Biochemist: A methionine at the very start of the target's chain sits within this antibody's binding site. The target is an oxidoreductase from Thermoproteaceae, possibly one domain of it: MKIYEVKGPCPELGVTLARIAAELGEGEEALVVSKWRYVINDLKNSASLLGLEIVAVQEQGDRVQVVVKKSRQALHL

The starting antibody Fv is: VH: QITLKESGPTLVKPTQTLTLTCTVSGFSLTEYLVHWIRQPPGKALEWLGVILWDDFTNYNAAFMSRLTITKDNSKNQVVLTMNNMDPVDTATYYCARGKKLTTIIDYWGQGTLVTVSS VL: DIQMTQSPSSLSASVGDRVTITCKASQDIYDYLAWYQQKPGKAPKLLIYDADTLETGVPDRFSGSGYGTDFTFTISSLQPEDIATYFCQQTARFPLTFGQGTKLEIK

A model of the two together, with the target as the first chain:
Amino acid sequence: MKIYEVKGPCPELGVTLARIAAELGEGEEALVVSKWRYVINDLKNSASLLGLEIVAVQEQGDRVQVVVKKSRQALHL
Amino acid sequence: QITLKESGPTLVKPTQTLTLTCTVSGFSLTEYLVHWIRQPPGKALEWLGVILWDDFTNYNAAFMSRLTITKDNSKNQVVLTMNNMDPVDTATYYCARGKKLTTIIDYWGQGTLVTVSS
Amino acid sequence: DIQMTQSPSSLSASVGDRVTITCKASQDIYDYLAWYQQKPGKAPKLLIYDADTLETGVPDRFSGSGYGTDFTFTISSLQPEDIATYFCQQTARFPLTFGQGTKLEIK
């Protein structure tokens, strides 16, 4: 499983998601880690548009982890 | 040279708390993951959990009610604490390093046998 | 949890033989599989990760293949120093899980 760290506020999530979309194959899972809580809500709002499914979310103190999966087919816009 | 070494008691009584220390060398705990794994005699290896560079922990659900992993970056130490030990917890315990930004384990400690008996 | 089933549990072969060990996952793990070598009294050593990628410094007689649920580990020409237990591990999902191991002996 590949691990991607979101190191700052916006736009760091957008840059990271673009990397995930380019690097993950269809059906692969990755771990997104951050100390920035906005990542959870922003992923929930944008993941499907980028062809990503949220599989799991965990929080410990101010730190978050999100498991994402690259879908077989991105939404057509 | 990358090394990991487990240290702590080799004999623990039932209901006692086990504390094992993994002392690492050749890499920074601020950059790498450290896993704890055990192997009961004659059985497959069991993954216990991992601590990330930012202290986030992931535990195997089978152990998570009694398992804690902590670390001290300045001392190069990762600590496993397991409460309420039982004879079935008799195993060789390993600490191991993860590769950067993956869950792949690349270096293992030599392991330490912990026996739980009266 | 993803169960890893490894076969055979033990194997005896001659120097120069081709050795094959298999590992099967109960769920799709894509190519997220690692192979380890462990000699008695020593730490496990990573040989192969991502199913087919050789770890730096590992001899090229070791190889891996597979995708999804069925994986193969091969030693192309067995050497005396290859006496060990070999085990697979899935690296796709928590909890990480291991095969039970294959003990390799030389005749």

Structural biologist: The structures are computed, and so is every effect on binding; nothing here is measured. Numbering runs sequentially along each chain rather than following an antibody scheme.

Biochemist: What is the net effect of glutamine in place of light-chain Tyr30?

Structural biologist: A predicted gain in binding, so this becomes the baseline. In CDR-L1, tyrosine lies against target Gly27 and Glu28 and hydrogen-bonds to the Gly27 backbone. Glutamine keeps only the packing on Glu28, so the contacts alone don't explain the gain.

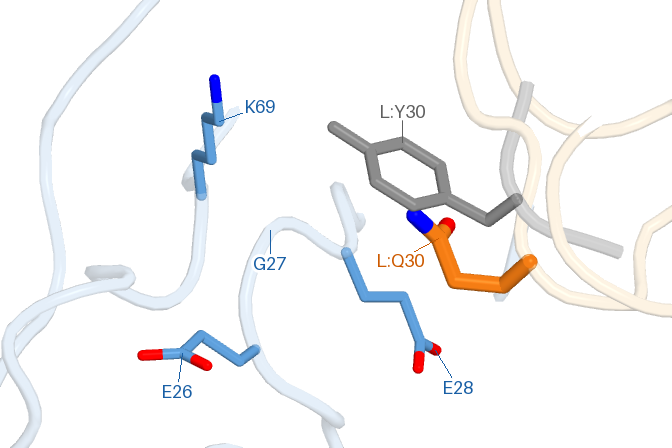
Glutamine (orange) in place of light-chain Tyr30 (gray), with target residues including Gly27 and Glu28 in blue. The close-ups each come from a single predicted structure, whose polar contacts are dashed; the text goes by what most predictions agree on, which may be fewer bonds.

Biochemist: Does arginine in place of heavy-chain Asn58 push affinity up or down?

Structural biologist: Neither, by the predictions, and the baseline stays. This CDR-H2 asparagine hydrogen-bonds to target Gln65. Arginine keeps that bond, packs against Gln65 and bonds to target Gln58, while light-chain Arg93 gains a bond to the target's Gly27 backbone. The extra contacts bring no evident benefit.

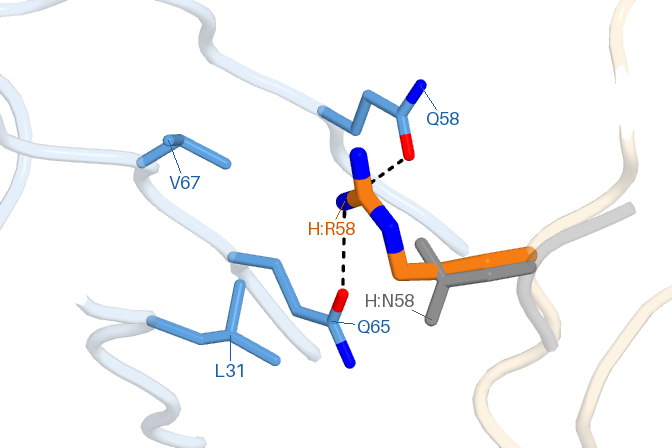
Arginine in place of heavy-chain Asn58, with target Gln58 and Gln65.

Biochemist: How does asparagine in place of heavy-chain Leu101 look?

Structural biologist: Promising: modelled binding improves, and it is carried forward. Either residue pairs its CDR-H3 backbone with that of target Ile3. A small polar side chain may suit this spot better, but that unchanged hydrogen bond doesn't tell us why.

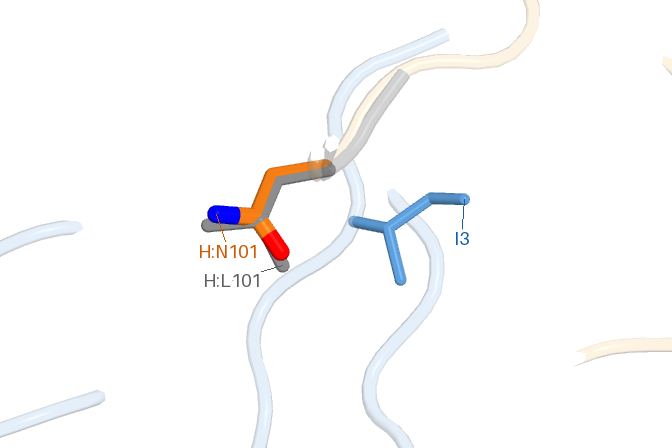
Asparagine in place of heavy-chain Leu101, with target Ile3.

Biochemist: What comes of histidine in place of light-chain Thr91?

Structural biologist: No net effect is predicted, so threonine stays. The hydrogen bond from this CDR-L3 position to target Met1 joins two backbones and survives the substitution. Light-chain Asp31 also comes near the like charge of target Glu28.

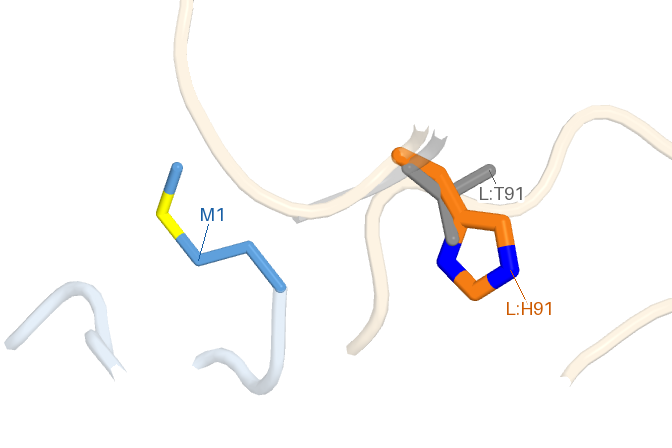
Histidine in place of light-chain Thr91, with target Met1.

Biochemist: Up or down with asparagine in place of heavy-chain Tyr32?

Structural biologist: Neither direction, it seems from the models, so it isn't kept. Neither residue makes steady contact from this CDR-H1 position. Neighbouring heavy-chain Leu33 stops touching target Ile3, at no apparent cost.

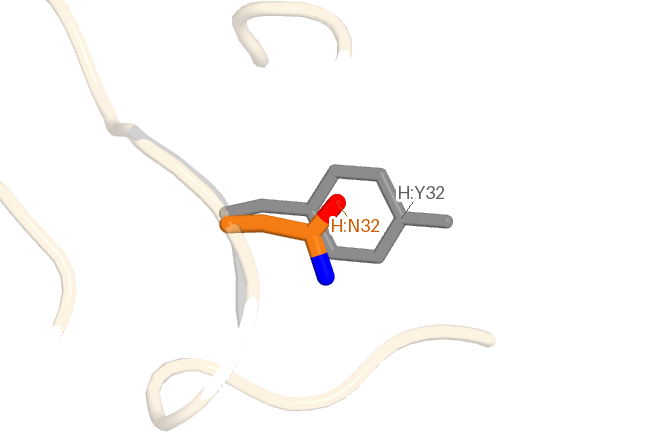
Asparagine in place of heavy-chain Tyr32, with no target residue close enough to draw.

Biochemist: How does lysine in place of light-chain Asp31 look?

Structural biologist: Unremarkable, with predicted binding unchanged, and aspartate stays. Neither side chain steadily engages the target here, which may be why reversing the charge matters little. Light-chain Tyr32 loses its packing against target Met1.

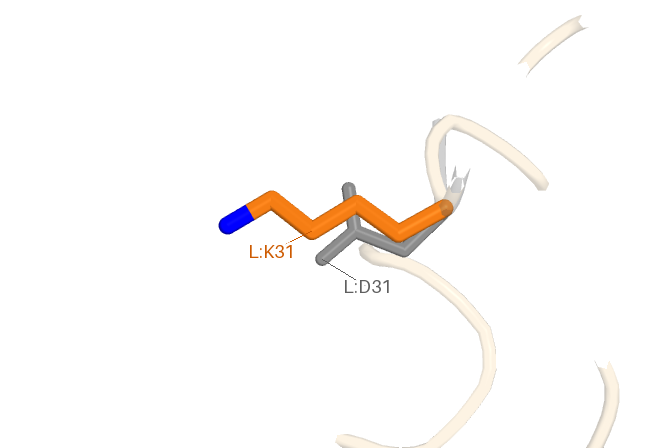
Lysine in place of light-chain Asp31, with no target residue near enough to show.

Biochemist: What is the net effect of putting tyrosine back in place of light-chain Gln30?

Structural biologist: A computed loss, so glutamine stays. Tyrosine recovers its hydrogen bond and packing with target Gly27, but light-chain Asp31 now approaches target Glu28. Repulsion between those acids might contribute, though that is only an inference.

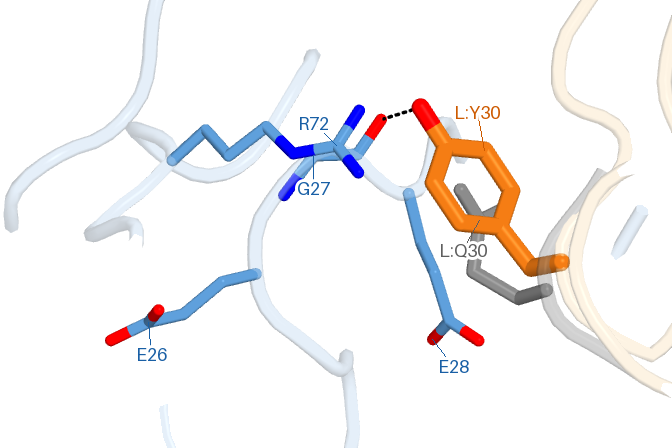
Tyrosine in place of light-chain Gln30, with target Gly27 and Glu28.

Biochemist: Which way does leucine in place of heavy-chain Phe56 move affinity?

Structural biologist: Down, in the predictions, so it is dropped. The CDR-H2 ring spreads across target Gln58, Glu59, Gln60, Arg63, Val64 and Gln65, and leucine loses the first two. Long polar side chains have carbon-rich stems, which a broad, flat ring probably covers better.

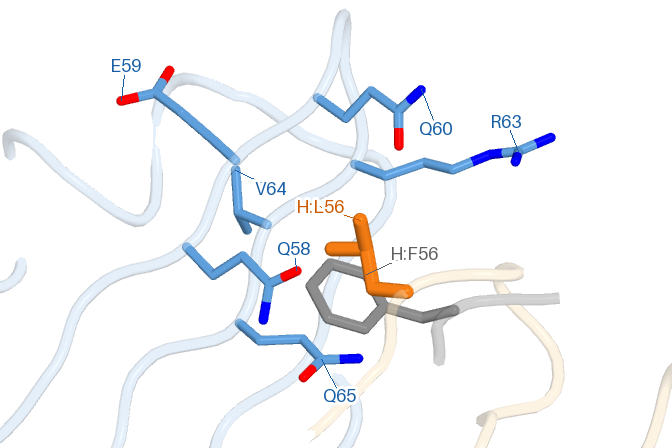
Leucine in place of heavy-chain Phe56, with target Gln58 to Gln60 and Arg63 to Gln65.

Biochemist: How does tyrosine in place of heavy-chain Thr57 look?

Structural biologist: Poor; modelled binding deteriorates, and threonine stays. Threonine hydrogen-bonds to target Gln60 through both backbone and side chain. Tyrosine trades the side-chain bond for packing and adds a backbone bond to target Gln65.

Its neighbours shift too. Heavy-chain Asp54 gains a salt bridge with target Lys35, but nears target Glu5 and stops packing on target Arg63. Heavy-chain Phe56 loses target Gln58, and heavy-chain Leu33 loses target Ile3. The bulkier residue seems to unsettle the patch.

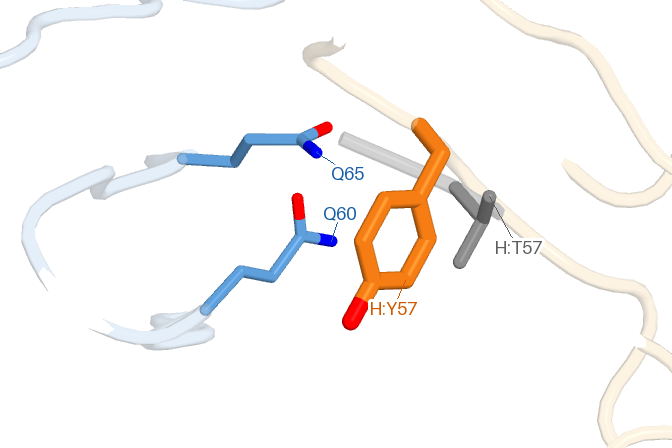
Tyrosine in place of heavy-chain Thr57, with target Gln60 and Gln65.

Biochemist: What is the overall effect of lysine in place of heavy-chain Asn101?

Structural biologist: A net loss in predicted binding, so asparagine remains. The backbone bond to target Ile3 persists, leaving the loss unexplained by contacts. Since asparagine beats both leucine and lysine, polarity alone doesn't seem enough.

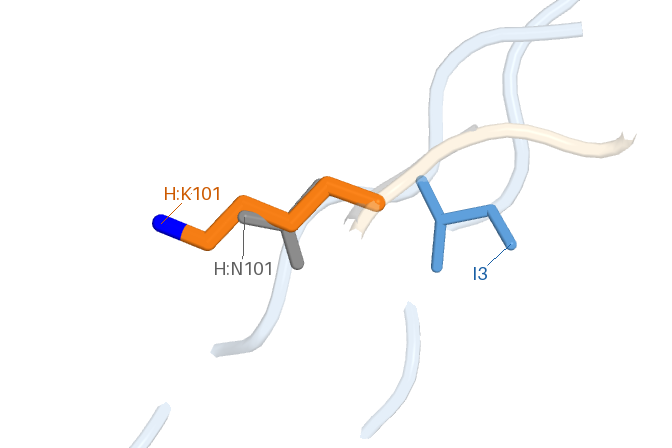
Lysine in place of heavy-chain Asn101, with target Ile3.

Biochemist: Does asparagine in place of light-chain Tyr32 send affinity up or down?

Structural biologist: Up, as computed, and it joins the baseline. Tyrosine packs against target Met1 and Glu28 and hydrogen-bonds to Glu28; asparagine keeps just the bond. Heavy-chain Leu33 and Trp53 lose packing on target Ile3 and Glu5 respectively, and light-chain Asp31 nears target Glu28. A compact amide is a reasonable partner for a carboxylate, but these changes don't readily account for the gain.

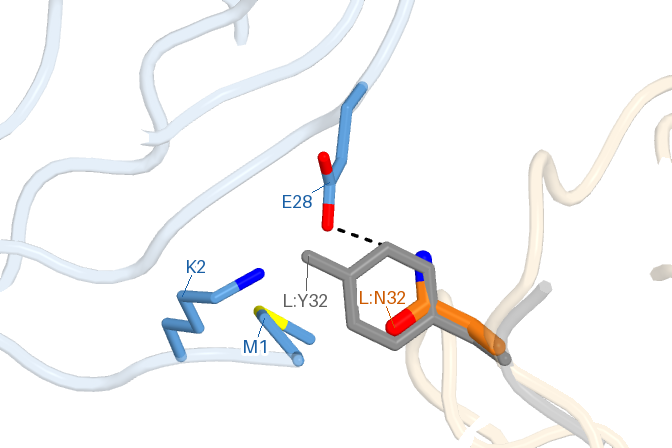
Asparagine in place of light-chain Tyr32, with target Met1, Lys2 and Glu28.

Biochemist: How does arginine in place of heavy-chain Thr103 look?

Structural biologist: Very poor; predicted binding deteriorates sharply, and threonine stays. From CDR-H3, it rests against target Met1 and bonds to that residue's backbone through both its own backbone and its hydroxyl. With arginine, the complex can't be modelled reliably. There may be no room for so long a side chain.

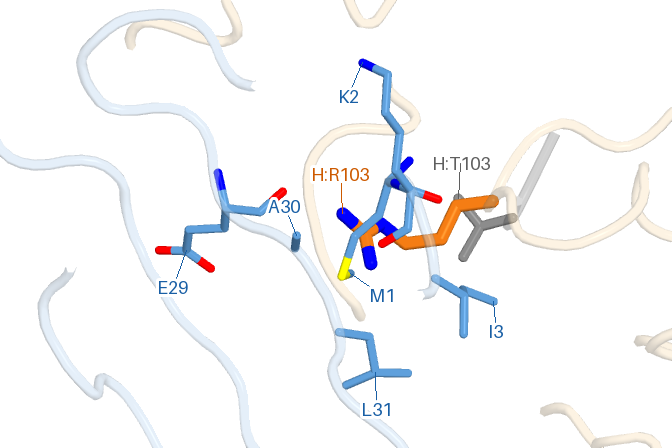
Arginine in place of heavy-chain Thr103, laid onto the baseline pose, with target Met1, Lys2 and Ile3.

Biochemist: What is the net result of methionine in place of heavy-chain Phe56?

Structural biologist: A modelled loss, so the baseline holds. Methionine reaches target Gln58, Gln60, Arg63 and Gln65 but misses Glu59 and Val64. A new bond from the heavy-chain Thr57 backbone to target Gln58 apparently doesn't compensate. Like leucine, methionine covers less than the ring.

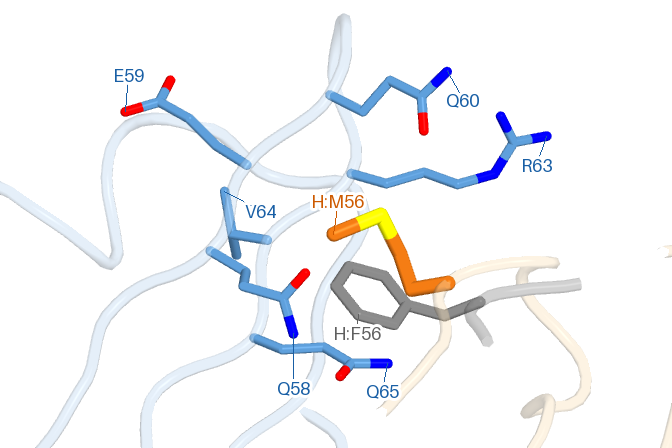
Methionine in place of heavy-chain Phe56, with target Gln58 to Gln60 and Arg63 to Gln65.

Biochemist: Does tyrosine in place of light-chain Ala92 raise or lower affinity?

Structural biologist: It is expected to lower it, so alanine stays. Alanine only grazes target Met1 and Glu29, and tyrosine merely adds a brush with Gly27. Light-chain Asp31 moves away from target Glu28, but light-chain Asn32 loses its hydrogen bond to that glutamate, and light-chain Arg93 its bond to the target's Gly27 backbone. Those broken bonds may be the cost.

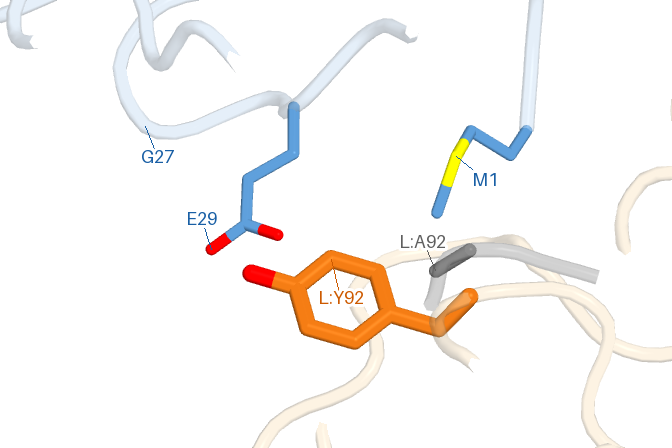
Tyrosine in place of light-chain Ala92, with target Met1, Gly27 and Glu29.

Biochemist: How does lysine in place of light-chain Asp31 look on the present baseline?

Structural biologist: Unremarkable: computed binding is about the same, and it isn't adopted. Unlike in the earlier trial, aspartate now sits near target Glu28. Lysine removes that pairing of like charges but finds no lasting contact of its own.

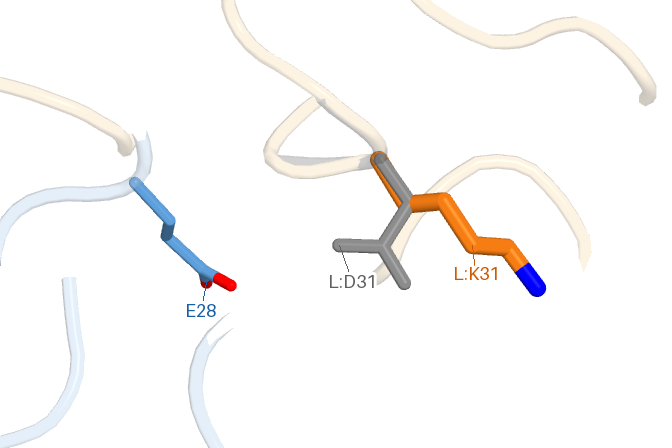
Lysine in place of light-chain Asp31, with target Glu28.

Biochemist: And the net effect of histidine in place of light-chain Asp31?

Structural biologist: Essentially none is predicted, so aspartate remains. Histidine also removes the like charge and only skims target Glu28. Together with lysine, it suggests the repulsion is minor, which weakens it as an explanation for the loss with light-chain Tyr30.

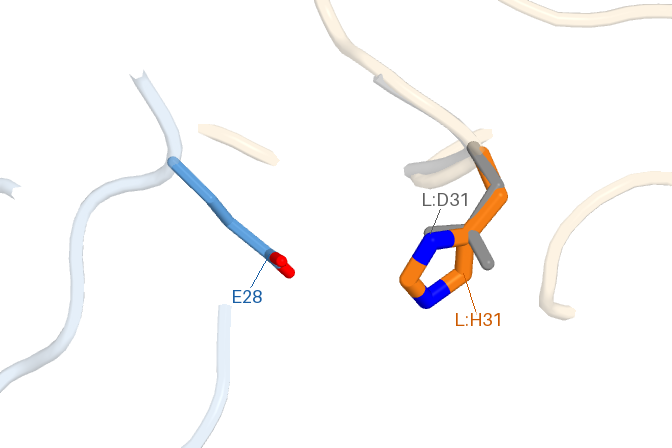
Histidine in place of light-chain Asp31, with target Glu28.

Biochemist: Up or down with lysine in place of heavy-chain Phe56?

Structural biologist: Far down, by prediction, and phenylalanine stays. No dependable arrangement of the complex emerges, so I can't describe new contacts. Presumably lysine gives up the ring's broad packing while bringing a positive charge near target Arg63.

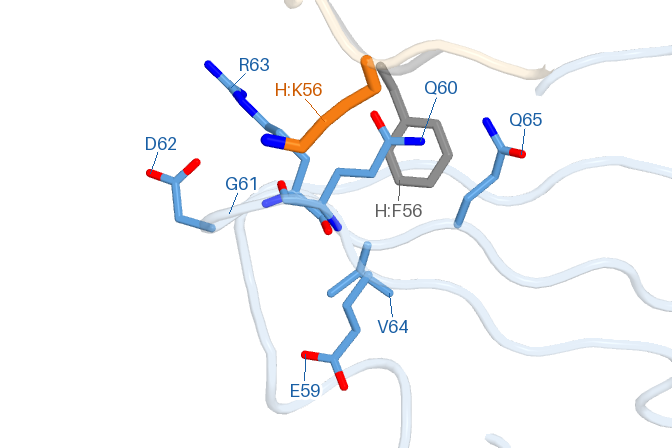
Lysine in place of heavy-chain Phe56, laid onto the baseline pose, with target Glu59 through Gln65.

Biochemist: How does leucine in place of heavy-chain Trp53 look?

Structural biologist: Very poor; modelled binding falls steeply, so tryptophan is retained. In the baseline, this CDR-H2 residue lies against target Ile3 and hydrogen-bonds to target Glu5. Leucine holds neither, probably because it lacks the indole's reach and its donor nitrogen. Heavy-chain Asp54 also nears the like-charged Glu5, and heavy-chain Phe56 loses target Glu59, although light-chain Phe94 gains packing on target Leu31.

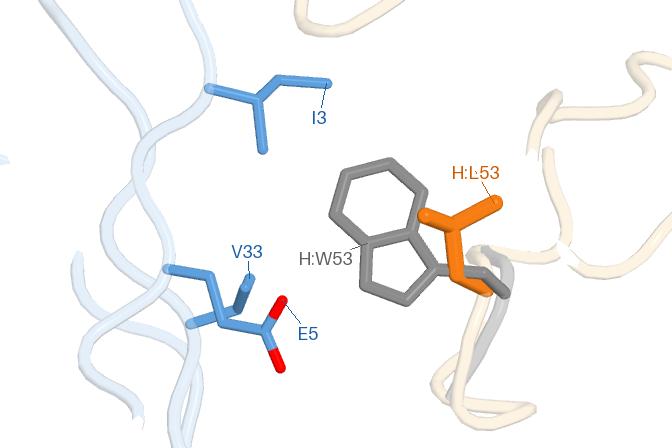
Leucine in place of heavy-chain Trp53, with target Ile3, Glu5 and Val33.

Biochemist: Which design comes out best overall?

Structural biologist: The one combining light-chain Gln30, light-chain Asn32 and heavy-chain Asn101. It is predicted to bind far better than the start, with a confidently modelled interface. Its sequence is: VH: QITLKESGPTLVKPTQTLTLTCTVSGFSLTEYLVHWIRQPPGKALEWLGVILWDDFTNYNAAFMSRLTITKDNSKNQVVLTMNNMDPVDTATYYCARGKKNTTIIDYWGQGTLVTVSS VL: DIQMTQSPSSLSASVGDRVTITCKASQDIQDNLAWYQQKPGKAPKLLIYDADTLETGVPDRFSGSGYGTDFTFTISSLQPEDIATYFCQQTARFPLTFGQGTKLEIK

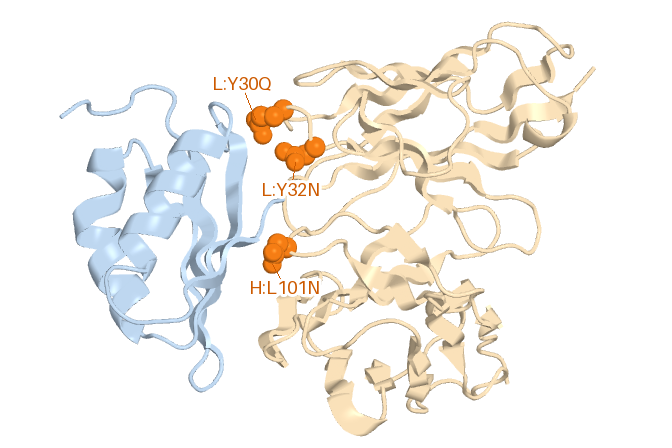
The final complex, with the target pale blue, the binder pale orange and the side chains that differ from the start as orange spheres.

Biochemist: So what does this target want from a binder?

Structural biologist: The predictions favor aromatic rings against its strands: heavy-chain Phe56 across the patch from target Gln58 to Gln65, and heavy-chain Trp53 at target Ile3 and Glu5. They also favor small hydroxyl side chains, with heavy-chain Thr103 holding target Met1 and heavy-chain Thr57 bonding to target Gln60. Amides do better than tyrosines at light-chain positions 30 and 32, beside target Glu28, and asparagine is the best residue tried at heavy-chain 101.

They argue against giving up either ring, placing long positive side chains at heavy-chain 56, 101 or 103, or putting bulky tyrosine at heavy-chain 57 or light-chain 92. Extra contacts at heavy-chain 58 and charge changes at light-chain 31 offer no predicted advantage.